# Shaping a nanobody against a RusA family endonuclease

The target was a RusA family crossover junction endodeoxyribonuclease from Betaproteobacteria: MKSITLVLPYPISANRYWRTYMPKGFKAPVTTLSAEAKAYKKLVAGIIHRAGVRKPFDGRVAVDIALYPHRPQDWARRAKKDPECWDDDVQCIDLDNANKVLLDSLKGLVFHDDKWVRKLFGERMEPDGDARVVVTITQLVPERAQQGLFAARQKHRATRGNDGTCSSTETLGSLGGRHRKLASNLRGD

The starting binder was this nanobody: QVQLVESGGGVVQPGRSLRLSCAASGFTFSRYDMGWYRQAPGKQRELVASITNTGRLTNYADSVKGRFTISRDNSKNTMYLQMNSLKPEDTAVYYCAKPKPNGWDDEADYWGQGTQVTVSS

Backbone model:
Amino acid sequence: MKSITLVLPYPISANRYWRTYMPKGFKAPVTTLSAEAKAYKKLVAGIIHRAGVRKPFDGRVAVDIALYPHRPQDWARRAKKDPECWDDDVQCIDLDNANKVLLDSLKGLVFHDDKWVRKLFGERMEPDGDARVVVTITQLVPERAQQGLFAARQKHRATRGNDGTCSSTETLGSLGGRHRKLASNLRGD
Amino acid sequence: QVQLVESGGGVVQPGRSLRLSCAASGFTFSRYDMGWYRQAPGKQRELVASITNTGRLTNYADSVKGRFTISRDNSKNTMYLQMNSLKPEDTAVYYCAKPKPNGWDDEADYWGQGTQVTVSS
């Protein structure tokens, strides 16, 4: 039972990662990976391999995504004027788009499929230098063994619905919904 | 430079509790994952618990799961380990450490000097 942390390149936006077009004779559009997406996945796969990940985690995982936009050259001047909000205007891809790209690039390498991601956290971080994303993947152990140990107490307390495995965290619908459909909403137009 | 200073160790009876603290300095604490590790005499150093930089994810060794709780307060540059229901096999020197980037949480780059925890009758 282990946790792995990966420092990955800043992701490209979802509308650059997937391409959607209408093939001749088709009644519905098709979505495929762009050349940029293939290059990004190759970089990510290399980092995963060098970090010592031999195979995907089996079973449930939690994924924590910390997204660092690039720190602008005038950051010190901005931070002096407004220490708490200076980075609100820093350009950054949408967190939900970053999550889609990151989960796709990790799938099959660190976890088998998106259905195994039981907890997903995302945060846009204050810039501190280079644009990057820090991802931590932790294997989750089902609570069945703990429930078996405390089953009698759980019955009397009726607390089963409130266990800590029911995530109320920031699960993005596009990630949880497996929105890899052929629809054009990832392309923006 | 990076400094990690553990405190809170001591001698306790089985079944009692201790709370360890790790004061960090010389780096931006809130940017980095942290971990607690331990080494018993004649044994290899092992991961006890790890925590992400934001505190949102934790990981525990099987031997301590359900008994120990890792936490952090980034405003105080401090990490904690609450150790409940202590057993004689928890006797070790406990280290706080900064895990390696791009790697598993059972490896670390920087170590504190350690604090002794002894659980005996």

Let's begin with the site, numbering each chain sequentially rather than by an antibody scheme. It lay mostly on the target's strands. The binder's CDR3 loop ran along target residues Lys2 to Val7 and reached a hydrophobic patch formed by Ile4, Val53 and Phe57. CDR2 covered the target surface around Asp64, Tyr68, Phe121 and Glu123, while CDR1 met target Asp128.

All the structures and binding effects here were predicted by computation, and none is an experimental finding. Each step was compared with the incumbent, the best design up to that point.

## 1. R56F

This CDR2 substitution was predicted to bind worse than the starting design. The binder's Arg56 had formed salt bridges with target Asp64 and Glu123. Phenylalanine lay against target Asp64, Leu120 and Phe121, and the pose shifted. In this setting, the new packing apparently did not repay the lost charge pairing.

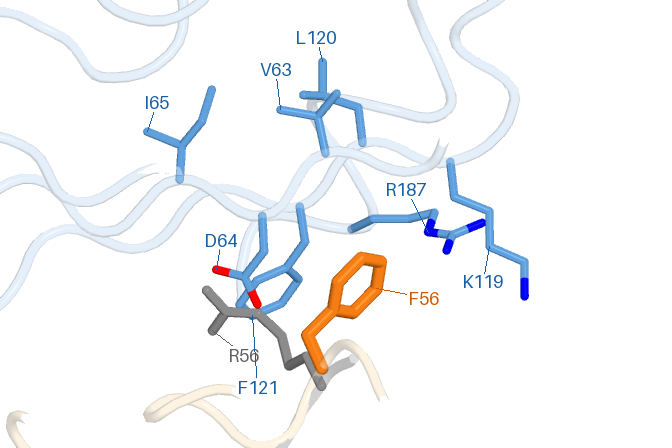
R56F near target Asp64, Leu120 and Phe121, with the old side chain gray, the new one orange and target residues blue. These views use one predicted model apiece and draw its polar contacts as dashes; some don't hold up in repeat predictions, and the text doesn't count them.

## 2. D106L

In CDR3, D106L was predicted to be severely damaging. The binder's Asp106 had made a salt bridge with target Lys2, which leucine cannot do. The variant could not be placed reliably on the target, however, so the size of the drop went unexplained.

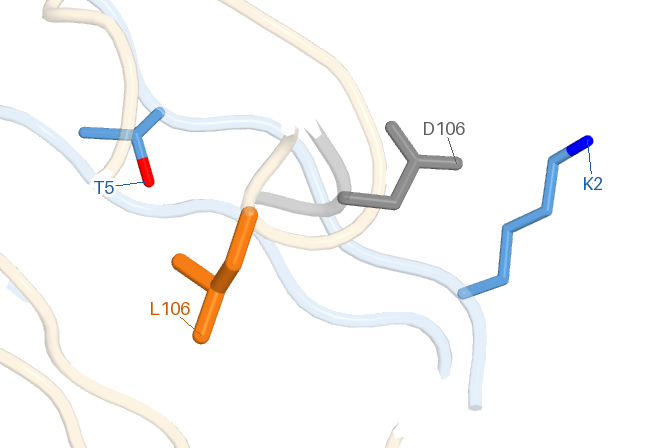
D106L with target Lys2 and Thr5.

## 3. R31H and N53V

Together, R31H in CDR1 and N53V in CDR2 were predicted to be tolerated, with no clear gain, and were not kept. Histidine replaced the salt bridge to target Asp128 with a hydrogen bond. Valine gave up asparagine's hydrogen bond to target Tyr68 and only grazed that residue and Ala66. As the pose shifted, binder Asp33 and Thr52 gained hydrogen bonds to target Thr136 and Asp64, respectively, perhaps balancing the losses.

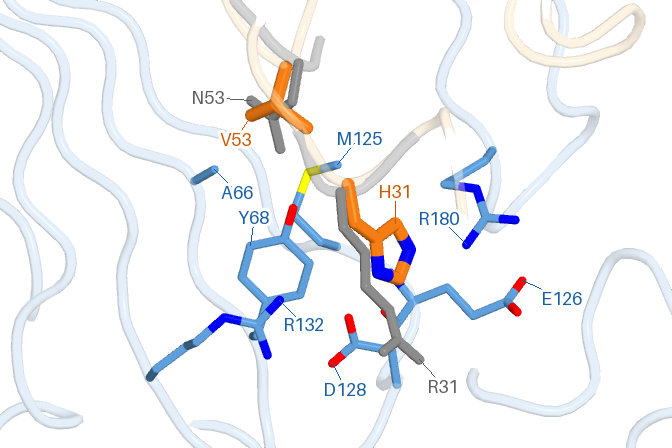
R31H and N53V near target Ala66, Tyr68 and Asp128, with the old binder laid onto the new pose.

## 4. D106Q

Glutamine at binder position 106 scored below the incumbent, which was still the starting design. Polar but uncharged, it lost the salt bridge to target Lys2 and merely brushed that residue and Met1. Binder Trp104 also lost its hold on target Gly52, so the cost may have come from the shifted pose as well as the missing charge.

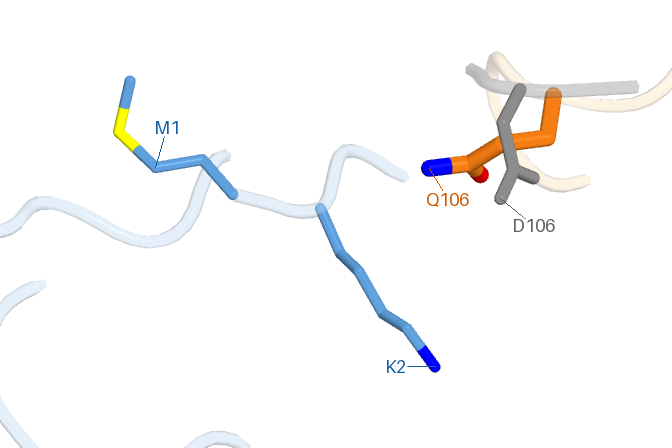
D106Q beside target Met1 and Lys2, with the old binder laid onto the new pose.

## 5. W104Y

The CDR3 substitution W104Y was computed to be favorable and gave us a new incumbent. Tryptophan had spread across target Lys2, Ser3, Ile4, Gly52, Val53 and Phe57, hydrogen bonding to the Gly52 backbone. Tyrosine let go of Ser3 and Gly52 but kept the rest in an adjusted pose. A smaller aromatic ring may have fitted the hydrophobic patch more comfortably.

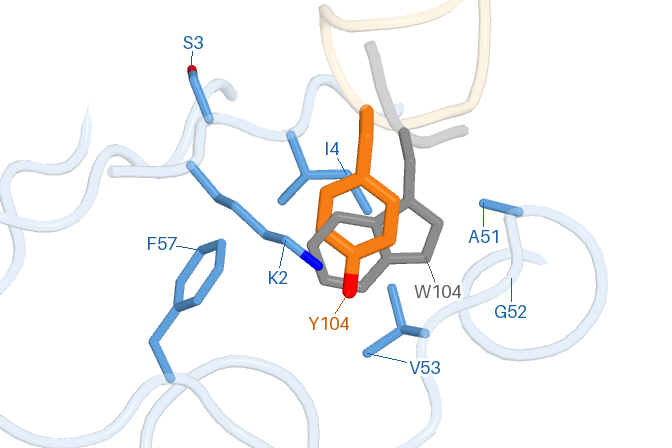
W104Y among target Lys2, Ile4, Val53 and Phe57.

## 6. T54Y

Added to the W104Y design, T54Y was predicted to bind worse. In the incumbent, this CDR2 threonine hydrogen bonded to target Asp64 and rested on Met125. Tyrosine kept only the methionine contact, and binder Arg31 lost its hydrogen bond to the backbone of target Asp128. A hydroxyl close to the main chain probably suited this spot better than one at the end of a ring.

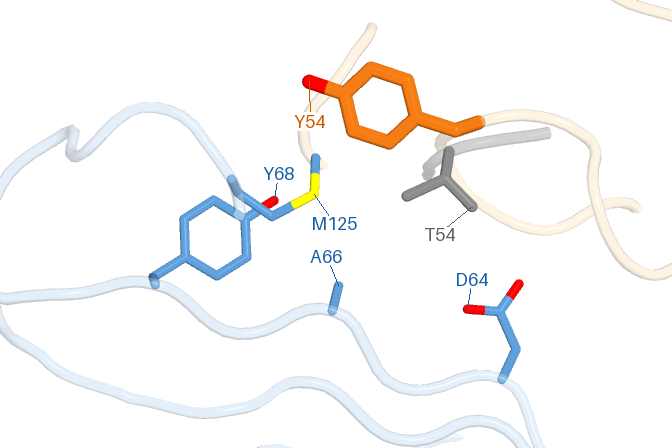
T54Y with target Asp64, Tyr68 and Met125.

## 7. R56F

With Tyr104 now in the binder, R56F was computed to be unfavorable. Phenylalanine again touched target Asp64, Leu120 and Phe121 at the expense of the salt bridges to Asp64 and Glu123. New hydrogen bonds from binder Asp33 and Thr52 seemed insufficient to compensate.

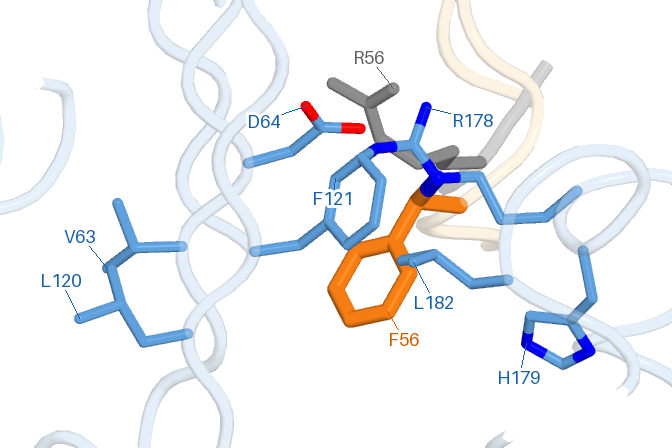
R56F beside target Asp64, Leu120 and Phe121.

## 8. T58R

T58R scored about level with the incumbent and was set aside. The CDR2 threonine had scarcely reached target Thr138, and arginine made only glancing contact with target Thr171. This position appeared to contribute little directly.

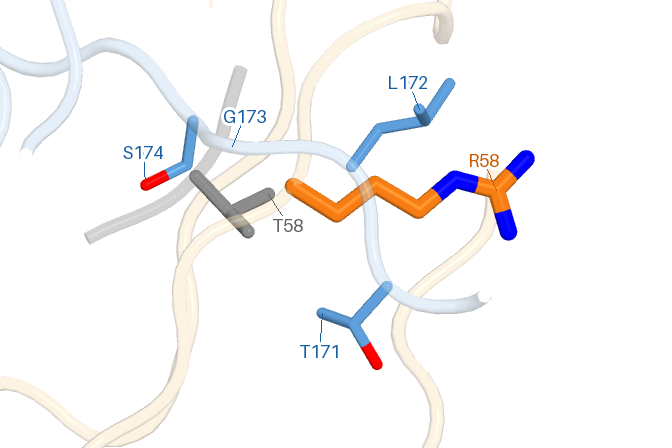
T58R near target Thr171 to Ser174.

## 9. G103T

Replacing the CDR3 glycine with threonine was predicted to be highly damaging. Its main-chain hydrogen bond with target Thr5 survived, but the pose moved. Binder Arg31 lost its bond to the backbone of target Asp128, and binder Asp33 and Arg56 lost packing against target Thr5 and Asp64, respectively. Glycine takes little room and permits unusual backbone angles, and either property may have mattered here.

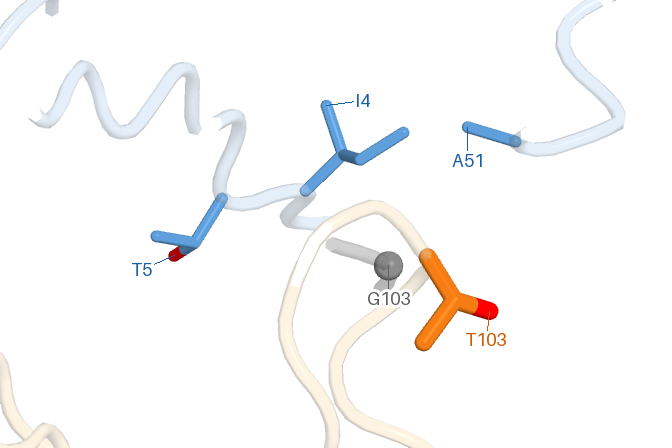
G103T with target Ile4, Thr5 and Ala51.

## 10. S30N

Over in CDR1, S30N was predicted to be tolerated, though it did not displace the incumbent. Serine had only skimmed target Tyr68, and asparagine found no lasting partner. Contacts came and went elsewhere with little net effect, as one might expect from a change at the interface's rim.

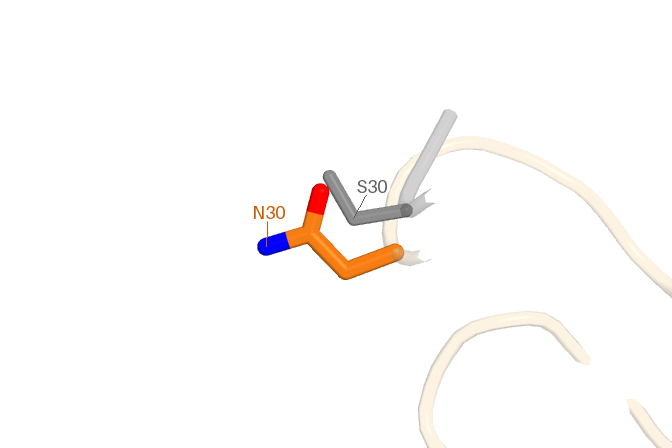
S30N, with no target residue close enough to be drawn.

## 11. R31N and R56F

This pair scored far below the incumbent. Binder Asn31 hydrogen bonded to target Asp128 and, through its backbone, to Tyr68, while binder Phe56 settled against target Asp64, Leu120 and Phe121. Gone were the arginines' salt bridges to target Asp128, Asp64 and Glu123. Removing so much positive charge opposite acidic residues plausibly hurt. R56F alone had cost less in step 7, suggesting that R31N added to the damage in this combination.

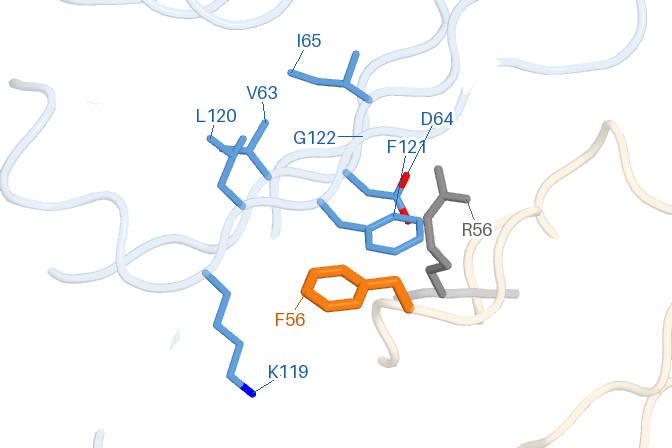
R56F from the paired substitution, near target Asp64, Leu120 and Phe121.

## 12. N59V

The N59V variant was predicted to bind much worse. The CDR2 asparagine had sat against target Ser3 and Thr138, whereas valine touched Met1 instead. Other CDR2 contacts slipped too, including the hydrogen bond to target Tyr68 and packing against Met125 and Glu123. The branched, nonpolar side chain may have unsettled how the whole loop sat.

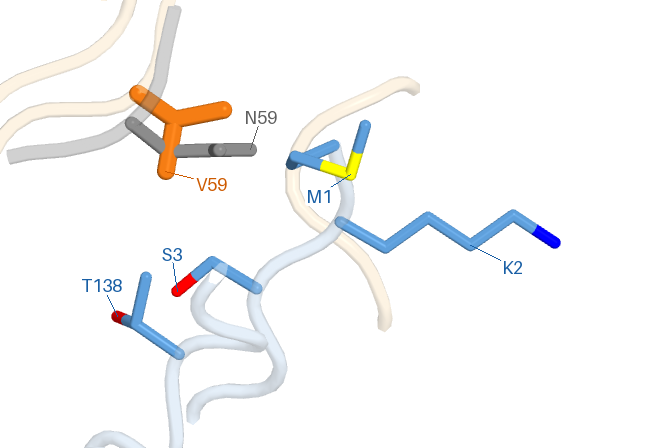
N59V with target Met1, Ser3 and Thr138.

## 13. N53L and T58I

These CDR2 substitutions were jointly predicted to be advantageous, and both joined W104Y in the incumbent. Leucine exchanged asparagine's hydrogen bond to target Tyr68 for hydrophobic contact with target Val134. Isoleucine had no stable partner, where threonine had just grazed target Thr138. The leucine contact offered a tempting explanation, but neither substitution was tried alone, so we cannot divide the credit.

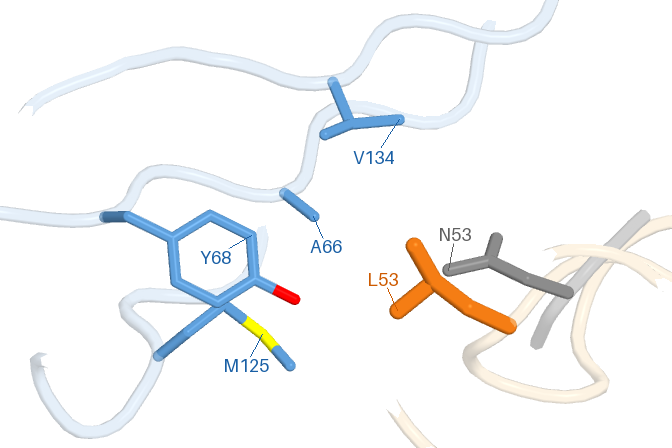
N53L among target Ala66, Tyr68, Met125 and Val134.

## 14. R56F

On this new incumbent, R56F was predicted to be tolerated, but it brought no gain and was not kept. The salt bridges to target Asp64 and Glu123 disappeared as before. The ring now reached target Lys119 as well as Asp64, Leu120 and Phe121, and binder Leu53 gained contact with target Ala66 and Met125. That extra packing may have offset the lost charge, which would make arginine's value dependent on its neighbors.

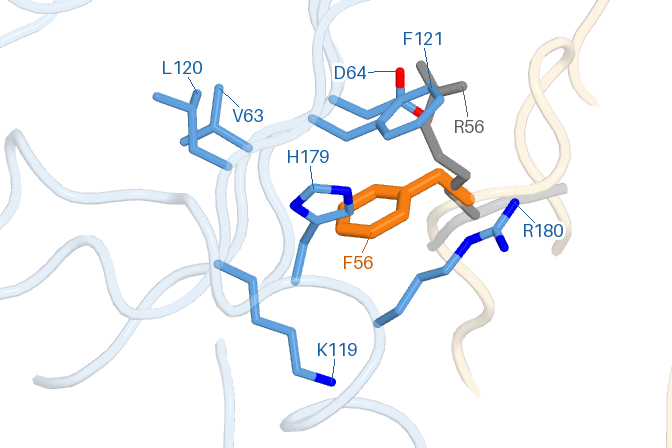
R56F near target Asp64, Lys119, Leu120 and Phe121.

## 15. R31Q and G103F

Combining R31Q with G103F was computed to be strongly unfavorable. No dependable pose emerged, leaving us only the old contacts to reason from. Glutamine could not reproduce the salt bridge to target Asp128, and phenylalanine added bulk where glycine had paired with the backbone of target Thr5. Trouble at binder position 103 would agree with step 9, although the two effects were not separated.

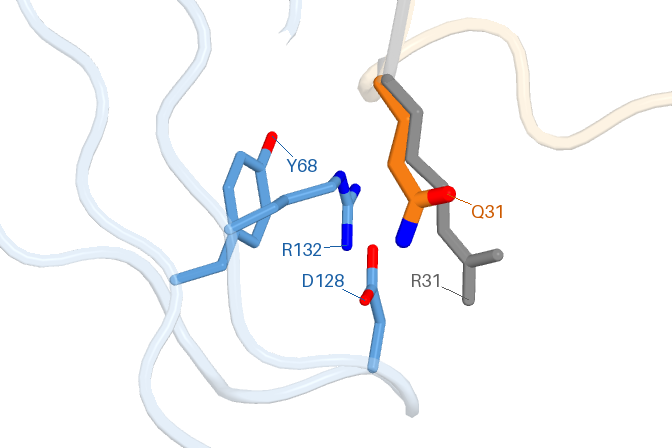
R31Q near target Tyr68, Asp128 and Arg132, with the variant laid onto the earlier design's pose.

## 16. N102Y

N102Y scored far below the incumbent. The CDR3 asparagine had hydrogen bonded to the backbone of target Val7. Tyrosine instead leaned on target Ala51, in a helix, and the pose shifted. The small amide probably helped fasten the loop along the target strand in a way the ring could not.

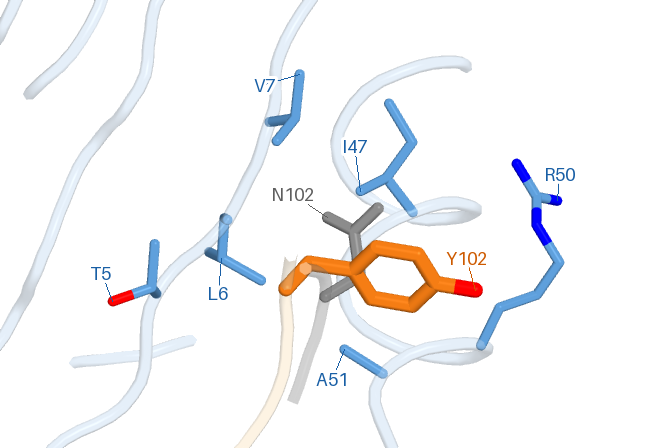
N102Y with target Val7, Ile47 and Ala51.

## 17. D105L

With D105L, the design was predicted to bind better, and it became the incumbent. This CDR3 position kept its main-chain hydrogen bond and packing with target Ser3, losing the bond from the aspartate side chain. In the shifted pose, binder Asp33, Leu47 and Thr52 gained packing against target Thr136, Met1 and Asp64, respectively, while other contacts lapsed, including Asp33's hydrogen bond to target Thr5. The benefit may have come from this resettling, or from no longer partly burying a charge.

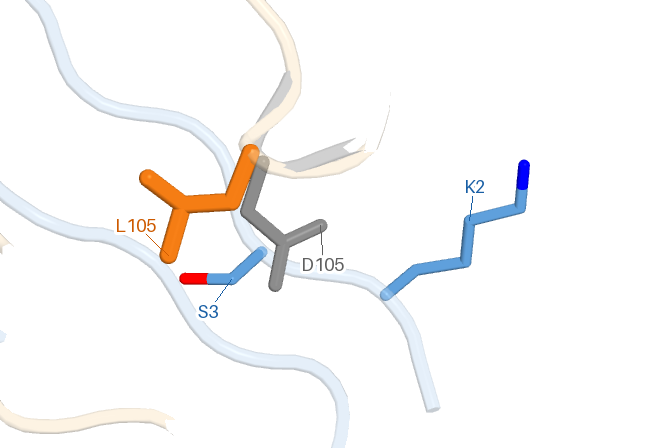
D105L beside target Lys2 and Ser3.

## 18. D106M

D106M was computed to be roughly neutral, and the incumbent stayed. Methionine lost the salt bridge to target Lys2 and made no persistent contact of its own. The bridge therefore seemed dispensable here. Leucine and glutamine had been tried in a different background, and the contacts did not explain why methionine fared better.

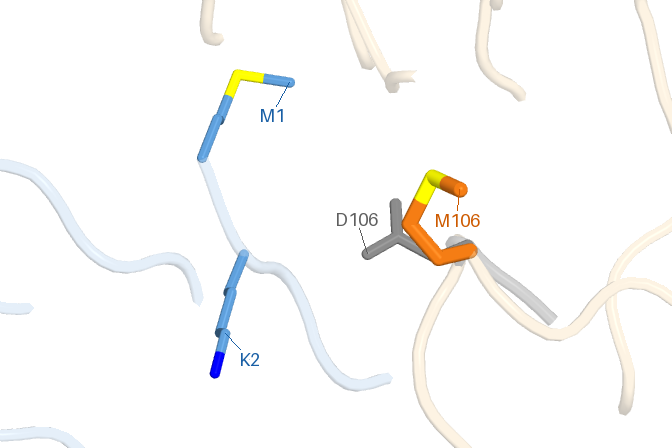
D106M beside target Met1 and Lys2.

## The resulting design

The best design came from step 17, carried N53L, T58I, W104Y and D105L, and had this sequence: QVQLVESGGGVVQPGRSLRLSCAASGFTFSRYDMGWYRQAPGKQRELVASITLTGRLINYADSVKGRFTISRDNSKNTMYLQMNSLKPEDTAVYYCAKPKPNGYLDEADYWGQGTQVTVSS

It was predicted to bind far better than the starting design, and its interface was modelled with confidence.

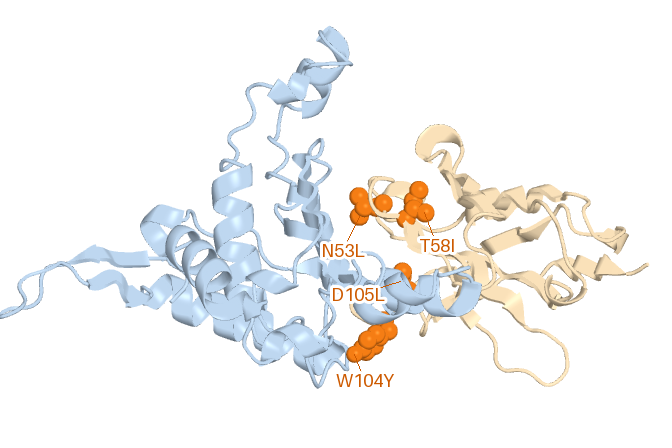
The whole final complex, with the target pale blue, the binder pale orange and the side chains that differ from the start as orange spheres.

## What this target wants from a binder

So what should we take away? In CDR3, the predictions favored a loop that paired its backbone with target Ser3 and Thr5. That meant keeping binder Asn102 to bond with the backbone of target Val7, and keeping Gly103 small. Tyrosine was preferred to tryptophan at binder position 104, against target Ile4, Val53 and Phe57, and leucine to aspartate at 105. Binder Asp106 remained the safer choice opposite target Lys2, although methionine was tolerated in the final background.

In CDR1 and CDR2, the predictions favored polar and positive partners for the target's acids: binder Arg31 for Asp128, Thr54 for Asp64, and Arg56 for Asp64 and Glu123. Each arginine could be replaced in some setting, but never with a gain. Binder Leu53, against target Val134, was favored together with Ile58, while positions 30 and 58 made little direct contact and accepted change.

The predictions argued against bulk at binder positions 54, 102 and 103, against valine in place of Asn59, and against removing Arg31 and Arg56 together.